User: What surface does this 81-residue minibinder cover on its target, a putative pentatricopeptide protein from Pentapetalae?
Target: MCKEANFSGVETIFSEMSETGFIPDKYVYTSWIAGLCRQGNLVEAFRLKNKMVKEGISPDLFTYSSLIFGLASKGLMVEAQQVFDDMLKRGITPDRHVFGILIRGYYDEGNDVAILGLHDEMRKRGLVITGGKGDGEH
Starting binder: STRMERIVRGLSPNEQQQLLALVPALVGAVGRLGDPEKFREYAAIHDRAANASGEEFVKLMAELILKLPDFFREDHRKRNQ

Expert: It covers a mostly helical face, where the target's I13, M17, F22, V28 and W32 form a hydrophobic patch bordered by polar E16, T20 and Q39. The binder lays helices 1, 2 and 4 across it. All structures and binding changes here are computed, not measured. Each mutant is compared with the reference, the best design so far.

User: What does I7V+Q17E+A21R+A25S do?

Expert: It is predicted to weaken binding. In the reference, binder I7 touches target G9 and I13, Q17 hydrogen-bonds through its backbone to target Q39, and A21 and A25 rest against target G35 and S31. The mutant has no reliable pose. Arginine may crowd an alanine-sized space, but no edit can be singled out.

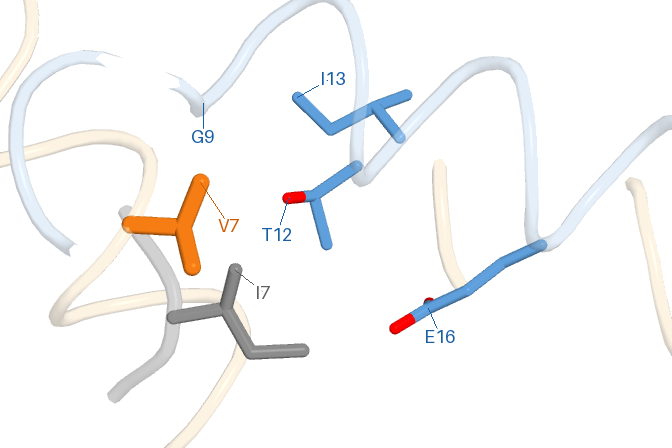
I7V near target G9, T12, I13 and E16, with the old side chain gray, the new one orange and target residues blue. In every panel, a dashed line is a polar contact in that particular model; the text goes by what most predictions agree on, which may be fewer bonds.

User: And L68A+P69Y?

Expert: Predicted binding is much stronger, and this becomes the reference. Binder P69 touches only target M17, whereas tyrosine lies against E16, M17 and T20 and hydrogen-bonds to E16 and the I13 backbone. Position 68 grazes target M17 either way. The ring's wider coverage probably matters most, and removing proline may help helix 4, though neither edit is isolated.

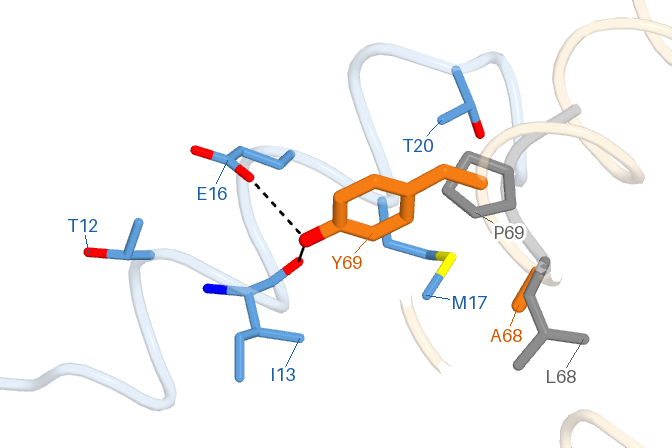
P69Y and L68A near target I13, E16, M17 and T20, with the old binder laid onto the new pose.

User: How about E15R+R32M?

Expert: The pair is computed to be strongly unfavorable. In the reference, binder E15 hydrogen-bonds to target S8 and the backbone of G9 and V10, while binder R32 forms a salt bridge with target D25 and leans on Y27. Losing both sets of polar contacts could explain why no dependable pose emerges.

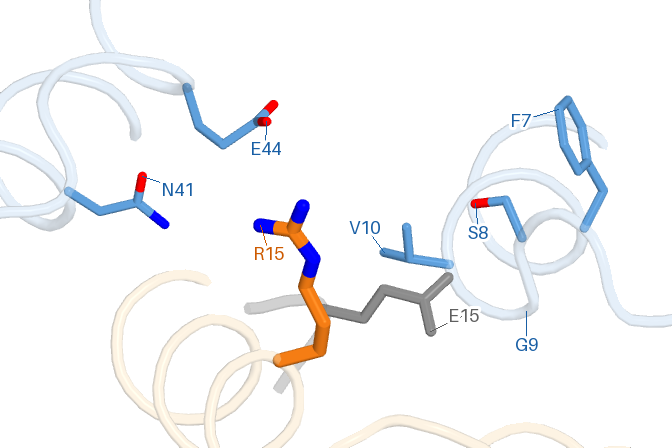
E15R near target S8, G9 and V10, with the mutant laid onto the earlier design's pose.

User: What happens with M4H+R73N?

Expert: Predicted binding is essentially unchanged, so the reference stays. Binder position 4 trades packing against target I13 for a hydrogen bond to E16, and N73 touches target T20 as arginine does. Elsewhere the binder gains packing but loses hydrogen bonds, which may roughly cancel.

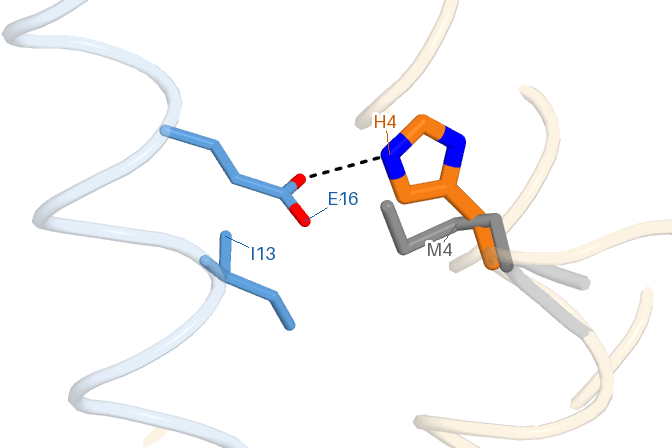
M4H beside target I13 and E16.

User: R73Y on its own?

Expert: This edit is predicted to destabilize the complex and is dropped. Both side chains sit against target T20, and binder L26 even regains contact with target M17, so the contacts don't explain the result.

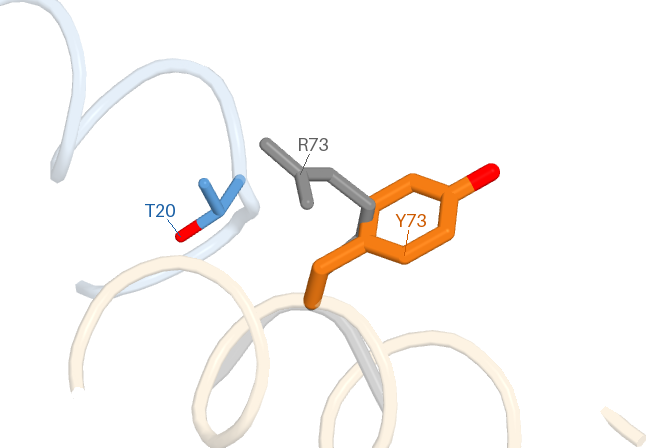
R73Y beside target T20.

User: What about Y69F?

Expert: It is predicted to strengthen binding, making it the new reference. Removing the hydroxyl costs the hydrogen bonds to target I13 and E16, but the ring keeps its packing and now rests on I13 too. Binder L22 and L26 reach target M17, and A29 reaches target F22. This site appears to value nonpolar fit over those hydrogen bonds.

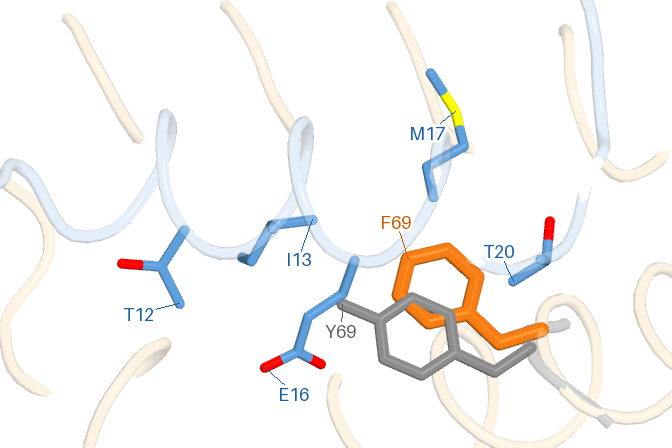
Y69F among target I13, E16, M17 and T20.

User: How does I7V+A29G fare?

Expert: Predicted binding is much weaker. Binder V7 keeps isoleucine's contacts with target G9 and I13, but G29 loses alanine's contact with target F22 and only brushes Y27. Binder E15 also loses hydrogen bonds to target S8 and V10. Both edits remove nonpolar bulk, and glycine may loosen helix 2.

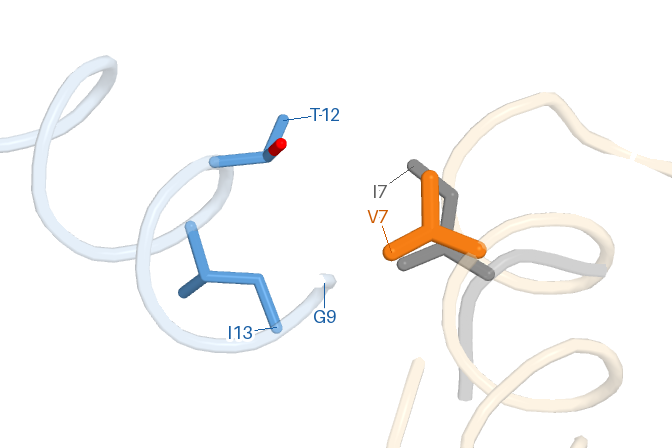
I7V near target G9, T12 and I13.

User: And G31K+L66D?

Expert: The combination is computed to be unfavorable. Neither binder position touches the target consistently, before or after, yet binder L22 loses target M17. The effect may be indirect, perhaps because a charged aspartate disturbs the binder's own packing where leucine fits.

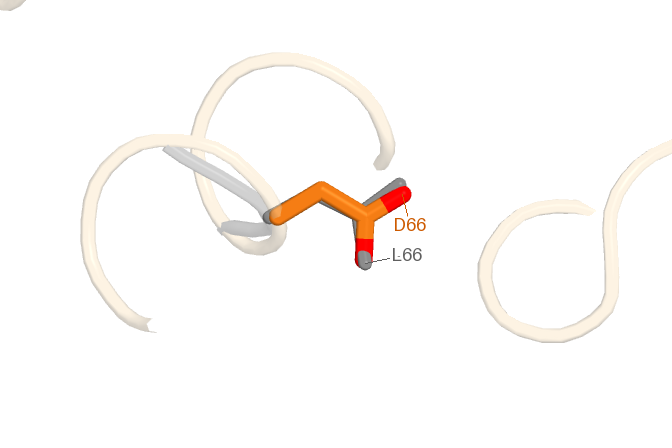
L66D, with no target residue close enough to be drawn.

User: What does F69I+R73T do?

Expert: It is predicted to destabilize the complex greatly. Binder F69 spans target I13, E16, M17 and T20, whereas isoleucine reaches only M17 and T20. Binder T73 nearly loses target T20. These shorter, branched side chains seem to leave the patch underfilled.

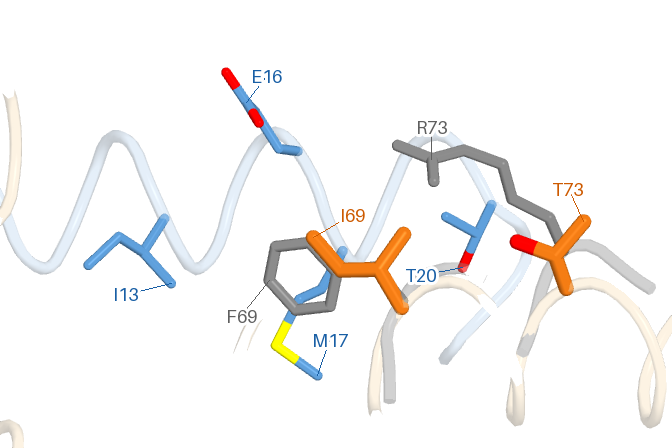
F69I and R73T near target I13, E16, M17 and T20.

User: R3K+Q17F?

Expert: Together they are predicted to weaken binding sharply. Binder K3 preserves arginine's salt bridge with target E16. Binder F17 keeps the backbone hydrogen bond to target Q39 but loses glutamine's packing there and its hydrogen bond to N41. A ring with no polar group plausibly suits this edge poorly, though R3K may contribute.

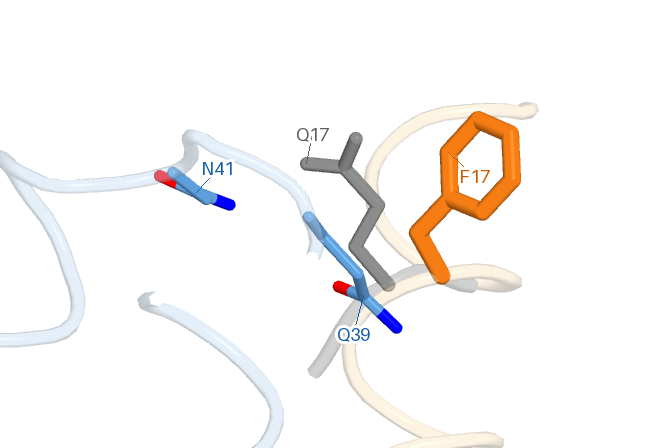
Q17F beside target Q39 and N41.

User: What comes of L11V+Q17M?

Expert: Predicted binding is weaker. The shorter V11 in the binder's loop keeps target G9 but loses V10. Methionine at binder position 17 retains the contacts with target Q39 but lacks the amide that bonds to N41. Binder L22 also slips off target F14 and M17, suggesting a shifted helix 2.

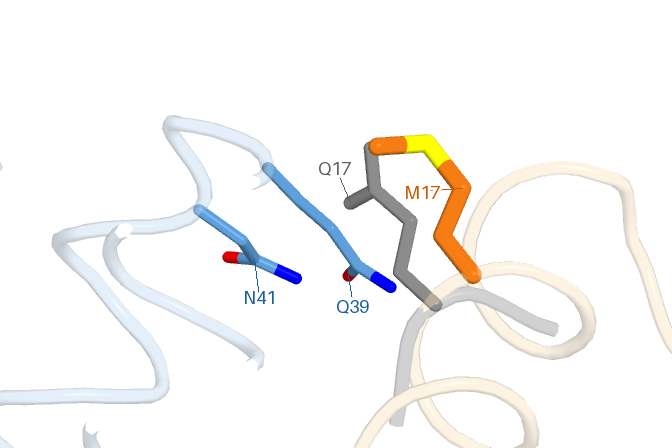
Q17M beside target Q39 and N41.

User: And L11M+E15M+Q18H+A29R?

Expert: This mutant is computed to be highly unfavorable. In the reference, binder L11 and E15 engage target G9 and V10, Q18 touches target V10 and E44, and A29 meets target F22. No trustworthy pose remains. Methionine cannot replace glutamate's hydrogen bonds and arginine may not fit at 29, but these explanations are tentative.

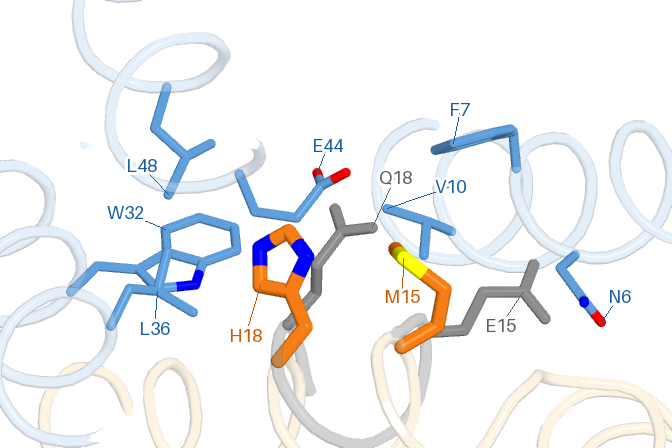
Q18H and E15M near target V10, W32, L36 and E44.

User: How about Q17E+L20P?

Expert: The pair is predicted to weaken binding substantially. Binder E17 keeps only the backbone hydrogen bond to target Q39, losing N41. Position 20 hardly meets the target either way, but proline may distort helix 2, consistent with binder L19 and L22 losing target I13 and F14.

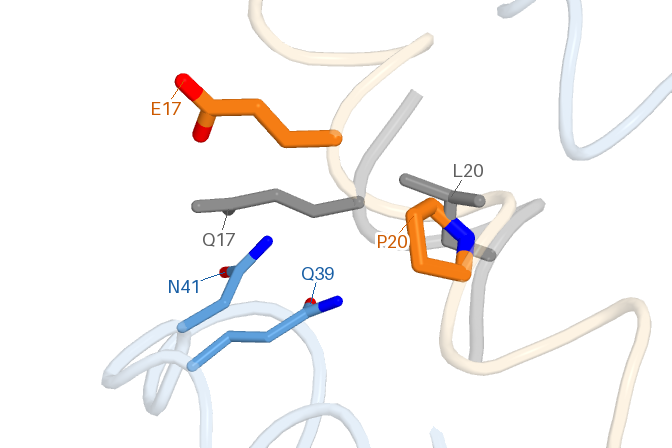
Q17E and L20P near target Q39 and N41.

User: What does L11M do alone?

Expert: Predicted binding is far weaker, so the Y69F reference stands. Methionine keeps leucine's contacts with target G9 and V10 and adds I13, but binder E15 loses hydrogen bonds to target S8 and the V10 backbone. In this setting, the longer side chain may displace its neighbor.

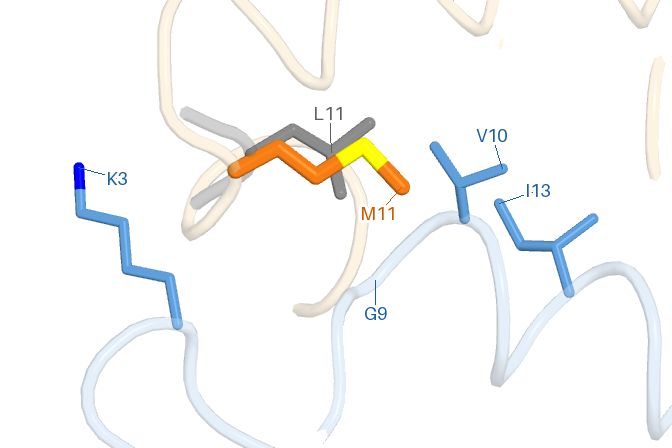
L11M near target G9, V10 and I13.

User: And L11M+E15R+P24K+A68L?

Expert: This set is predicted to stabilize the complex, and all its edits carry forward. Binder M11 touches target G9 and V10, while R15 trades glutamate's hydrogen bonds for packing against target S8. The restored L68 meets target M17, as does binder F72. K24 replaces a proline that has no steady contact, possibly steadying helix 2 despite the like charge of nearby target R38. Binder Q17 loses its bond to target N41.

No single edit gets the credit. L11M and E15R both appear in earlier unfavorable mutants, so context evidently matters. Perhaps methionine costs less when there are no E15 hydrogen bonds to disturb.

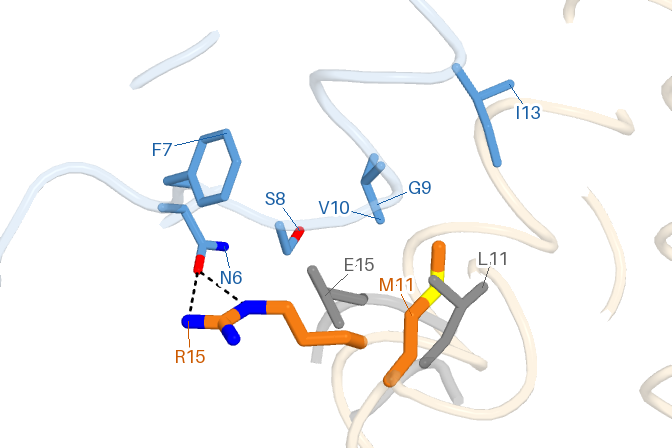
E15R and L11M near target S8, G9, V10 and I13.

User: What about L19Q?

Expert: A large loss is computed: the edit is strongly unfavorable and is not kept. Binder L19 lies against target I13, and with glutamine no reliable pose is found. Burying a polar amide against this hydrophobic side chain is the likely cost.

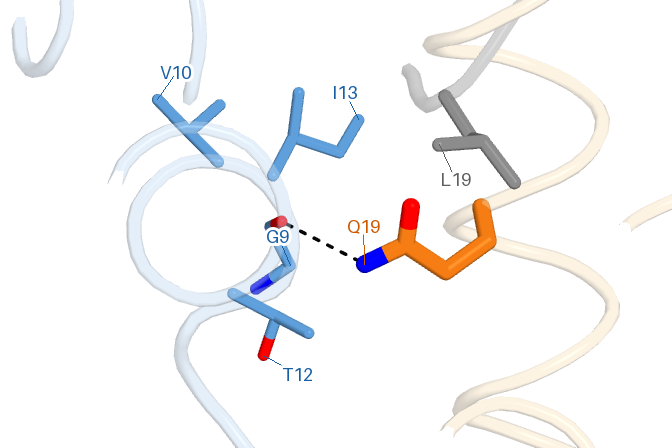
L19Q near target G9, V10, T12 and I13.

User: Which design is best overall?

Expert: The one carrying L11M+E15R+P24K+P69F relative to the start. Its modelled interface is confident, and its predicted binding is much stronger than the starting binder's.
Final binder: STRMERIVRGMSPNRQQQLLALVKALVGAVGRLGDPEKFREYAAIHDRAANASGEEFVKLMAELILKLFDFFREDHRKRNQ

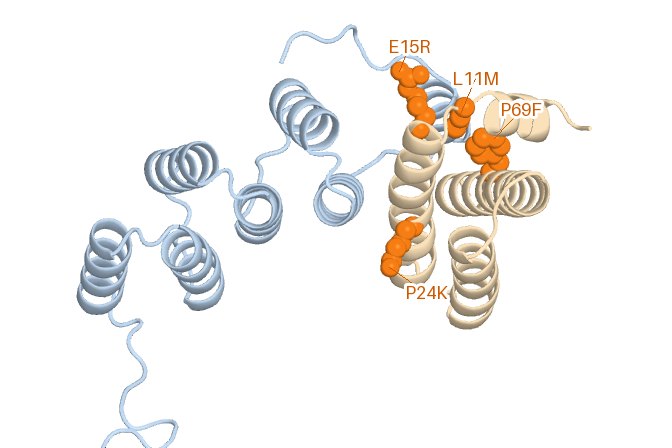
The whole final complex, with the target pale blue, the binder pale orange and side chains that differ from the start as orange spheres.

User: So what does this target want from a binder?

Expert: The predictions favor nonpolar coverage of target I13, M17 and F22. The clearest evidence is for leucine at binder position 19 and an aromatic ring at 69, preferably phenylalanine. Binder I7, L22, L26, L68 and F72 extend that surface, with alanines at 21, 25 and 29 where the helices come close.

At the rim, the best design keeps binder R3 and R32 paired with target E16 and D25, Q17 beside target Q39, and R73 against target T20. Binder positions 11 and 15 are best chosen together.

The predictions argue against glutamine at 19, tyrosine at 73, and methionine at 11 as a lone edit beside E15. With less certainty, since these edits come in combinations, they also disfavor shrinking 69, replacing Q17, charging 66, and adding proline or glycine to helix 2.